# A minibinder on a patch of grease and charge: an exosome protein as target

Let me start with the chemical problem. This site has a greasy strip of leucine, isoleucine and phenylalanine, which wants to be covered. Around it sit arginines, histidines and a few glutamates, which want partners of the right charge. A binder must satisfy both. The strand edge also offers backbone groups for pairing.

The target is an exosome protein from an unclassified member of Candidatus Bathyarchaeota, and the binder is a 65-residue minibinder. Nobody measured any binding here: structures and outcomes alike were computed by a model.

Target: MKKMLKPLRISWRAENHRARLSLRENLKVKSALIKSSGSELSSKIPIAFIDLRVFAHATEDVDKVLAAVRNFIPAELIDMVVFKKSNLTGHHGNPIVLLETKIKDRKVAQAVLEKLSQGLPILDKETLSSEIGQRVEKGNLYLRLDKQSAYLGELRLCQTDSIHLRIHFKKHSVEEVVDICRSFGLLP

Starting design: SENIPFNSYENEETIYFEFIIPGARERVEEAEEAAKAYLKTKGYEYDLRPESPEGNYVFFRARKL

This is the structural model for those sequences.
């Protein structure tokens, strides 16, 4: 990523001096179209964060399971997402690995939502729409997606042995969450 | 409670519970009590935090104190 201009959040917006505005406005127009104050753009993103979680069972290749869950993230952004690996023991003493991350960078989170919205088949979107009341709580949308499909680059809803995705929106009512999801094309 | 099936996974710091049952979202309190009962048999002091309630899925994370 780059530098940037000044501290993104405030000083640029609040401290423009009128005497040099015309020259600065020309430069700002170009800059704004390309990287206009990252904090202003991120403050308009309707997502606070995304959680991803998946178990890799003893019979599975952990690297393949990791690759599957990383397919939710656009390739150019993957280095911004760090997965925590936890080695666990199951109820019967079997080894199992938990892979999880919290995506707090709102631009990355939006890109994940966009990729999900573009990739999920219309039949799965219709299923999600019919179940939406069961999947939204306090601004959270919960989805479960098939690990094997994700490894192959395909997104499919799945109820068992899934990649778990939680999208926490800045708006918390079910109606507001539904409206946001429709604007991204995740819901019909 | 004792009739609710669940999976549990743990390491030195944390224990996790997955409840995949019909109507799990309406039975979150029942699932929480089952998780608490299991933790009591282990003798752990813990901070139990429910996560990801869905229609047929409830997940708990209990950090060992």
């Amino acid at each position: 990523m780059k530098k940037m201009l000044k501290p993104l959040r405030i000083s640029w917006r609040a401290e423009n001096h009128r005497a040099r505005l015309s020259l600065r406005e020309n430069l700002k127009v170009k800059s704004a179209l390309i990287k206009s104050s990252g904090s202003e753009l991120s403050s308009k993103i309707p997502i606070a964060f995304i959680d991803l979680r998946v178990f890799a069972h003893a019979t599975e290749d952990v690297d393949k399971v990791l690759a599957a869950v990383r397919n939710f993230i656009p390739a150019e952004l993957i280095d911004m997402v760090v997965f925590k690996k936890s080695n666990l023991t199951g109820h019967h003493g079997n080894p199992i690995v938990l892979l999880e991350t919290k995506i707090k960078d709102r631009k990355v989170a939006q890109a994940v939502l966009e990729k999900l919205s573009q990739g999920l088949p219309i039949l799965d979107k219709e299923t999600l729409s019919s179940e939406i009341g069961q999947r939204v709580e306090k601004g959270n949308l919960y989805l479960r997606l098939d690990k094997q499909s994700a490894y192959l680059g395909e997104l499919r809803l799945c109820q068992t042995d899934s990649i778990h995705l939680r999208i926490h929106f800045k708006k918390h009512s079910v109606e507001e969450v539904v409206d946001i999801c429709r604007s991204f094309g995740l819901l019909p | 409670s004792e009739n609710i099936p669940f999976n549990s996974y743990e390491n030195e710091e944390t224990i996790y519970f997955e409840f995949i049952i019909p109507g799990a979202r309406e039975r979150v309190e029942e699932a929480e009590e089952a998780a608490k009962a299991y933790l009591k048999t282990k003798g752990y002091e813990y901070d139990l935090r429910p996560e990801s309630p869905e229609g047929n899925y409830v997940f708990f994370r209990a950090r060992k104190l």

Each trial altered the best design so far, which at first was the starting design.

## Trial 1: E18I/E54K/F59L

Three binder residues were replaced. On strand 2, E18 lay against the target's F55. In a loop, E54 touched Y142 and formed a salt bridge with R144. On strand 4, F59 covered R53 and F55.

The modelled interface deteriorated sharply, so the starting design stayed in place. K54 lost the salt bridge and sat by the target's R135, with a hydrogen bond to Q134. I18 still met F55, but L59 reached only R53, and Y9 lost F55. Placing a positive charge among arginines probably hurt, though the three replacements can't be separated.

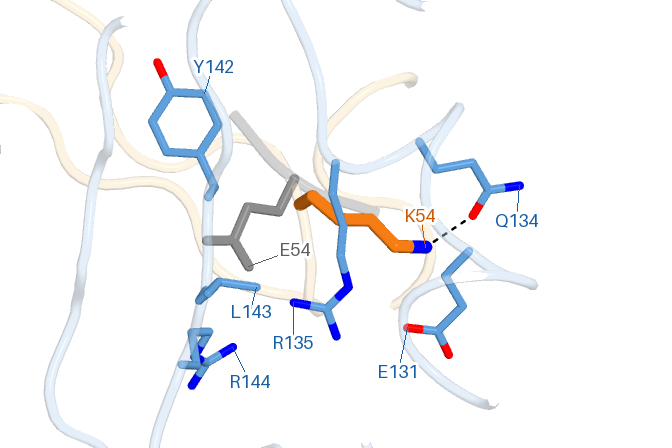
Trial 1, E54K: the old side chain is gray, the new one orange, and the target's residues, including R135, Y142 and R144, are blue. Each close-up shows one of several predicted models, with close polar atoms joined by dashes; the text follows the consensus of the predictions, so the two can differ.

## Trial 2: E18V/Y38Q/P53K

E18 came up again, still against the target's F55. Y38, on the helix, had no steady contact with the target. P53, in the loop beside E54, rested on Y142.

Predicted binding was reduced, and the best design so far was kept. V18 held on to F55, and Q38 touched nothing steadily. K53 gained a salt bridge with the target's E137 but left Y142. Perhaps the new charge pair did not repay the lost contact with the aromatic ring.

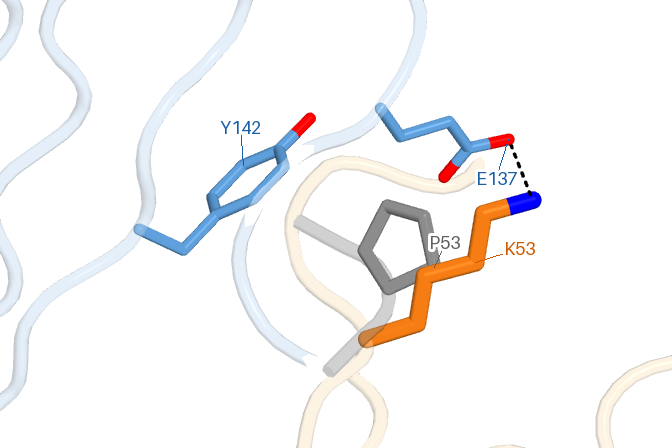
Trial 2, P53K, with the target's E137 and Y142.

## Trial 3: A31L/N56D

A31 sat on the helix, with no steady target contact. N56, in the loop before strand 4, made a hydrogen bond to the target's R144.

By the model, this version was more likely to bind, and both replacements were carried forward. D56 formed a salt bridge with R144, and P53 now reached E137 as well. L31 still made no steady contact. A negative charge facing an arginine is a plausible reason for the gain, but A31L came along with it and its share is unknown.

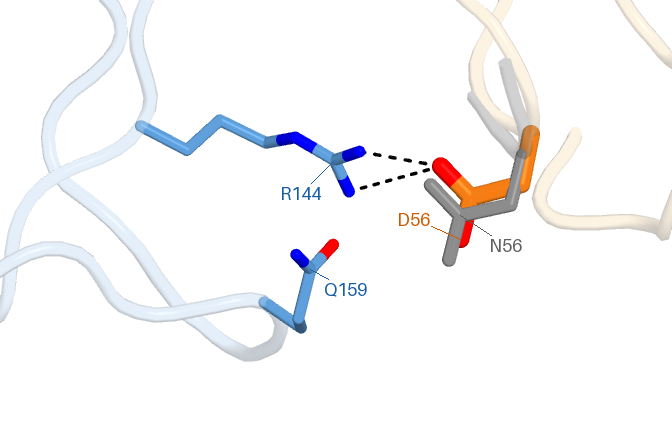
Trial 3, N56D, with the target's R144 and Q159.

## Trial 4: S52G/D56S/R61Q

S52, in the loop, held the target's R53 by a hydrogen bond and lay against Y142. D56 had its salt bridge with R144. R61, on strand 4, had one with E100.

The replacements were expected to reduce affinity, and none was kept. G52 retained only a slight contact with Y142, S56 made a hydrogen bond to R144 in place of the salt bridge, and Q61 found no steady partner. E51 did pick up a salt bridge with R53. The likeliest cost was the loss of two charge pairs.

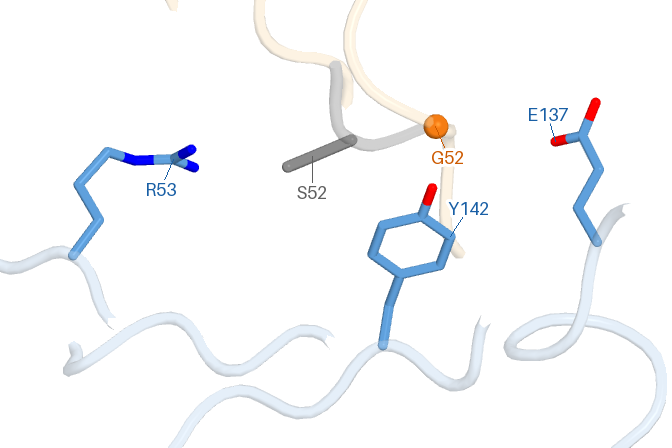
Trial 4, S52G, with the target's R53, E137 and Y142.

## Trial 5: I20M/Y44H/E54D

I20, on strand 2, and Y44, in a loop, had no steady target contact. E54 by now made salt bridges with both R135 and R144 of the target, and touched Y142.

Predicted binding improved, and all three replacements went into the best design so far. D54 kept both salt bridges and Y142, and its backbone gained a hydrogen bond to R144. M20 made light contacts with R144, Q159 and T160, while H44 made none. D56 lost its salt bridge with R144. The shorter acid may simply have fitted this loop better, but no trial tested it alone.

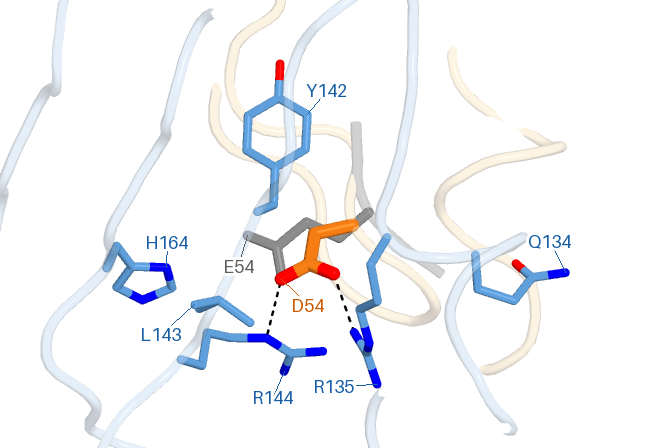
Trial 5, E54D, with the target's R135, Y142 and R144.

## Trial 6: S8E/E10P

Both residues sat on strand 1, which paired with the target's strand edge. S8 shared a backbone hydrogen bond with H91, and E10 shared one with T89.

The modelled interface became much worse, and the best design so far stood. P10 kept the bond to T89, but E8 lost the one to H91 and only brushed T89. The broken strand pairing at position 8 is the likely reason, although proline's rigidity may have contributed.

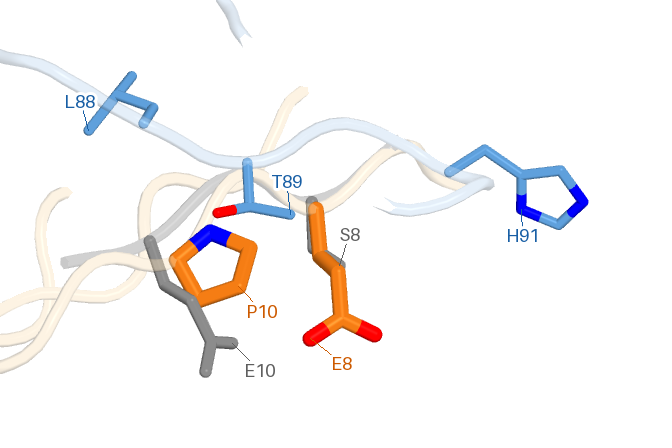
Trial 6, S8E and E10P, with the target's L88, T89 and H91.

## Trial 7: M20Q/S52T

M20 had its light contacts with the target's R144, Q159 and T160. S52 had its hydrogen bond to R53 and its contact with Y142.

This pair was less likely to bind, by the model, and was dropped. Yet T52 kept both of its predecessor's contacts, and Q20 gained a hydrogen bond to R144. The one listed loss was the hydrogen bond from D54's backbone to R144. The contacts alone don't account for the result.

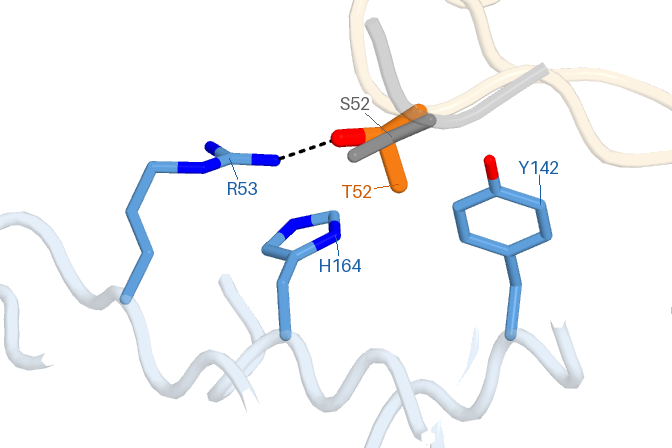
Trial 7, S52T, with the target's R53, Y142 and H164.

## Trial 8: Y16A/R61K

Y16, on strand 2, covered the target's L88 and L98, in the middle of the greasy strip. R61 had its salt bridge with E100.

Predicted binding fell steeply, and neither replacement was kept. K61 preserved the salt bridge, whereas A16 just grazed L88. N11 gained a hydrogen bond to the backbone of N87. Alanine is probably too small to cover the leucines, which makes Y16A the likelier cause, though it was not tested alone.

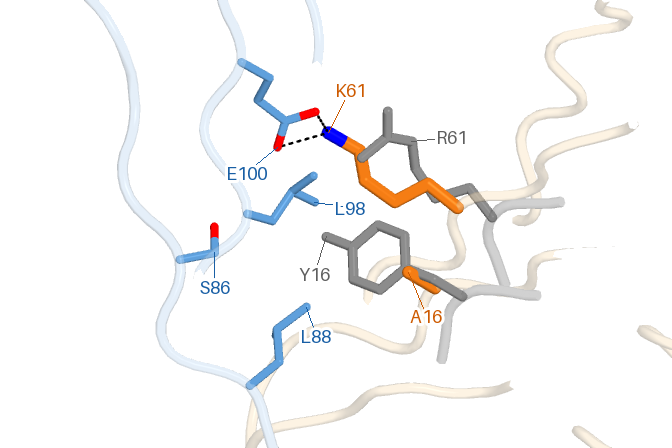
Trial 8, Y16A and R61K, with the target's L88, L98 and E100.

## Trial 9: S8T/I21M/D54E

S8 had its backbone pairing with the target's H91. I21, in a loop, touched nothing steadily. D54 bridged R135 and R144, met Y142, and bonded to R144 through its backbone.

The modelled interface deteriorated, and the best design so far was unchanged. T8 kept its pairing and M21 stayed without contact. E54 kept both salt bridges but lost the backbone bond. The binder's placement shifted, and E18 came away from F55. Glutamate's extra length may have disturbed the loop, though three replacements were in play.

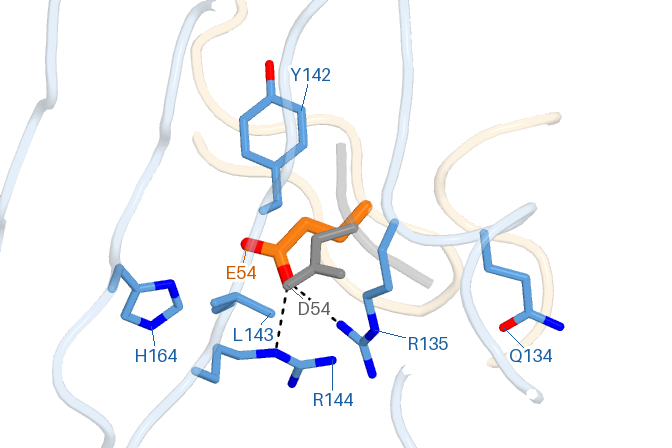
Trial 9, D54E, with the target's R135, Y142 and R144.

## Trial 10: E10R/R25E/S52R

E10 was paired with the target's T89 through its backbone. R25, on the helix, made hydrogen bonds to the backbone of G133, Q134 and V136, and lay against Q134 and E137. S52 held R53 and touched Y142.

Affinity was expected to drop heavily, so nothing was carried forward. R10 kept its pairing, and R52 formed a salt bridge with E137. E25, however, had only a faint contact with Q134. P53 lost E137 and Y142, and G55 lost a backbone bond to Q134. A negative side chain at 25, near the target's E137, was probably a poor exchange.

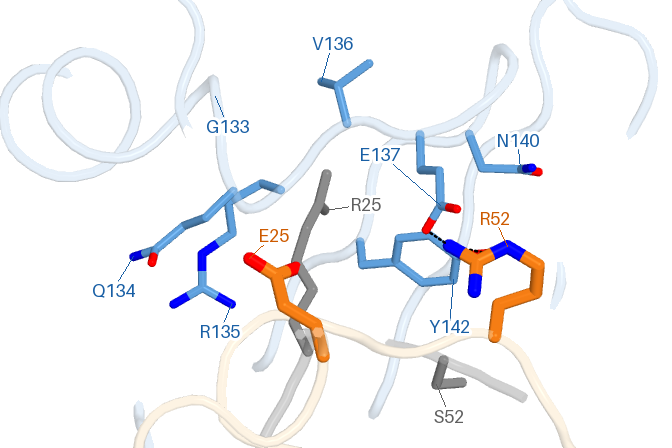
Trial 10, R25E and S52R, with the target's Q134, V136, E137 and Y142.

## Trial 11: M20I/F59M/R61K

M20 touched the target's R144, Q159 and T160 lightly, F59 covered R53 and F55, and R61 bridged E100.

By the model, binding became far less likely, and the earlier residues stayed. M59 still reached R53 and F55, but I20 had no steady contact and K61, this time, missed E100. E18 also lost F55. The lost charge pair may be part of the answer, as may the lost aromatic ring; the trial can't tell them apart.

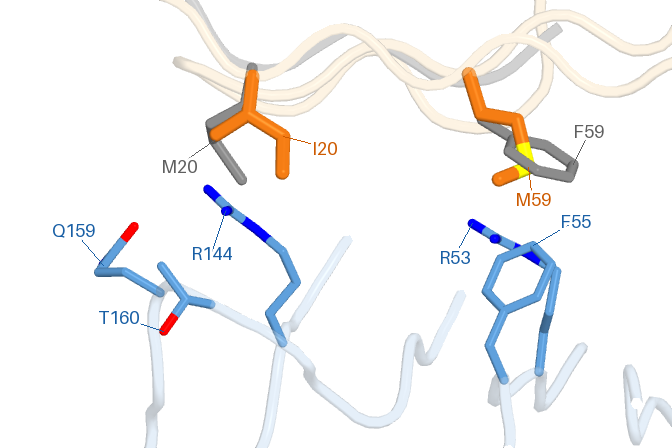
Trial 11, M20I and F59M, with the target's R53, F55 and R144.

## Trial 12: P53K/F59N

P53 now lay against both E137 and Y142 of the target. F59 was in its usual place over R53 and F55.

The modelled interface worsened greatly, and both replacements were discarded. K53 again made a salt bridge with E137 and again gave up Y142. N59 left F55, with only slight contact to R53 and R144. Asparagine is small and polar, so it was probably a weak cover for a phenylalanine.

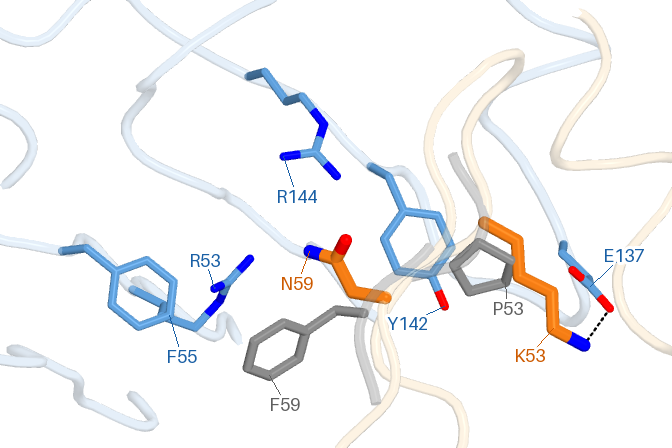
Trial 12, P53K and F59N, with the target's R53, F55, E137 and Y142.

## Trial 13: M20Q/D54N

M20 had its light contacts, and D54 its two salt bridges, with the target's R135 and R144.

Predicted binding was reduced, and the best design so far held. N54 stayed on Y142 and made a hydrogen bond to R144, but both salt bridges were gone. Q20 also bonded to R144. Asparagine is close to aspartate in size but has no charge, which is the likely reason, with M20Q as a possible contributor.

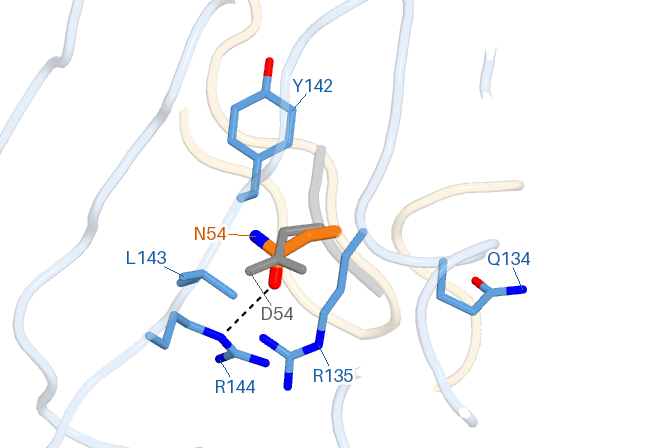
Trial 13, D54N, with the target's R135, Y142 and R144.

## Trial 14: S8N/S52A/F59Q

S8 was paired with the target's H91, S52 held R53 and touched Y142, and F59 covered R53 and F55.

A large loss of affinity was expected, and none of the three was kept. N8 kept the pairing, and A52 kept Y142 but not R53. Q59 made a hydrogen bond to R53 and lost F55. The binder's placement shifted too. Swapping an aromatic side chain for a polar one beside F55 probably mattered, but it did not act alone.

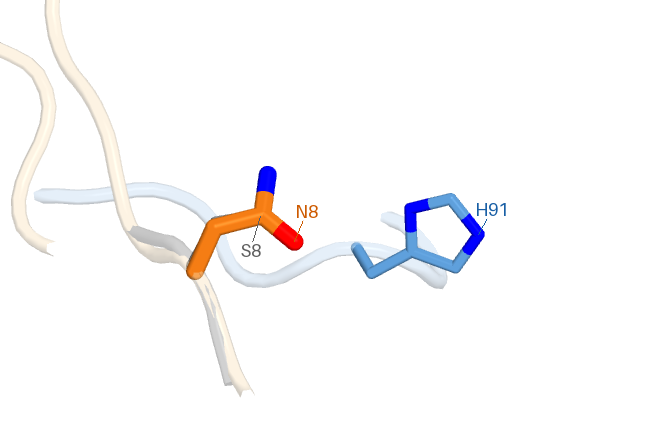
Trial 14, S8N, with the target's H91.

## Trial 15: E18A/R25M/D54E

E18 lay on the target's F55, R25 held the backbone of G133, Q134 and V136, and D54 bridged R135 and R144.

The model put this version far behind, and the best design so far remained. A18 lost F55. M25 still lay against Q134 and E137, but without any hydrogen bond, which methionine's side chain is poorly suited to make. E54 kept its salt bridges and again lost the backbone bond. The missing hydrogen bonds at 25 are a likely part of the cost.

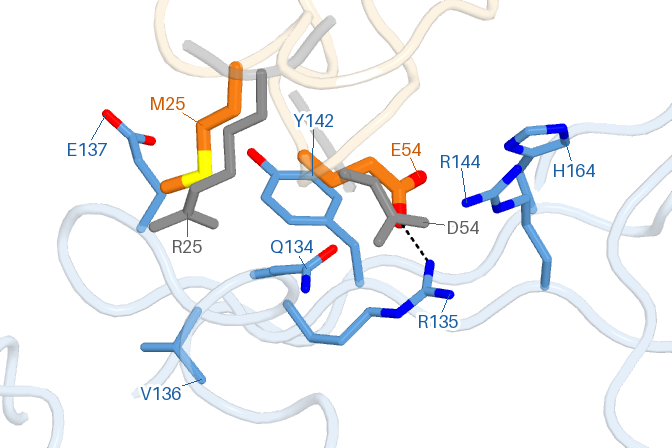
Trial 15, R25M and D54E, with the target's Q134, R135, E137 and R144.

## Trial 16: M20Y/D54L/R61Q

M20 had its light contacts, D54 its salt bridges with the target's R135 and R144, and R61 its salt bridge with E100.

Predicted binding dropped a long way, and nothing was carried forward. L54 lay against R135, Y142 and R144, and Y20 brushed several residues, including H164. Q61 had no steady contact, and S52 and Y57 both lost R53. Leucine can't balance the arginines' charge, which probably counted against it.

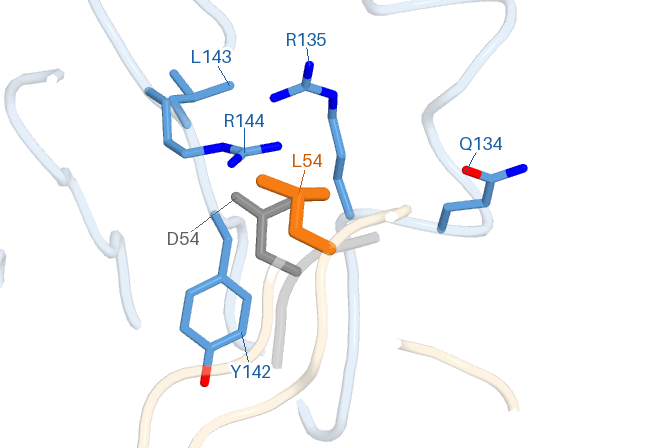
Trial 16, D54L, with the target's R135, Y142 and R144.

## The best design overall: A31L/N56D/I20M/Y44H/E54D

The best design overall was the one from trial 5, predicted to be far better than the start.

Final design: SENIPFNSYENEETIYFEFMIPGARERVEELEEAAKAYLKTKGHEYDLRPESPDGDYVFFRARKL

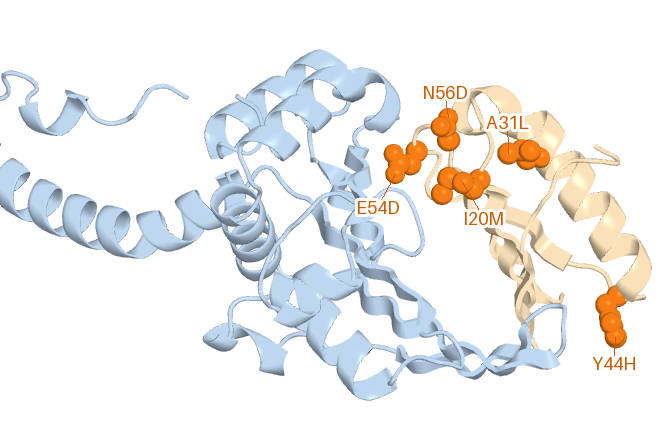
The whole final complex, with the target pale blue, the binder pale orange, and the side chains that differ from the start as orange spheres.

## What this target wants from a binder

Replacements always came in groups, so these lessons are what the predictions favor, not proof for any one residue.

Cover the greasy strip with large aromatics. Y16 belongs over the target's L88 and L98, and F59 over R53 and F55. Leucine, methionine, asparagine and glutamine at 59 all appeared in trials that fell far behind.

Put an acid at 54, facing R135 and R144. Aspartate is favored over glutamate, and lysine, asparagine and leucine also did poorly. An acid at 56 looks helpful, but its salt bridge came and went.

Keep R25, whose long side chain reaches the target's backbone, and avoid an acid there. Keep R61 for E100: lysine held that partner only once, and glutamine never did.

Keep strand 1 paired with H91 and T89, and avoid glutamate at 8. In the loop, serine at 52 and proline at 53 are favored. Lysine at 53 won a salt bridge with E137 both times, yet neither trial gained. Above all, don't judge a replacement by one new contact; ask what it gave up.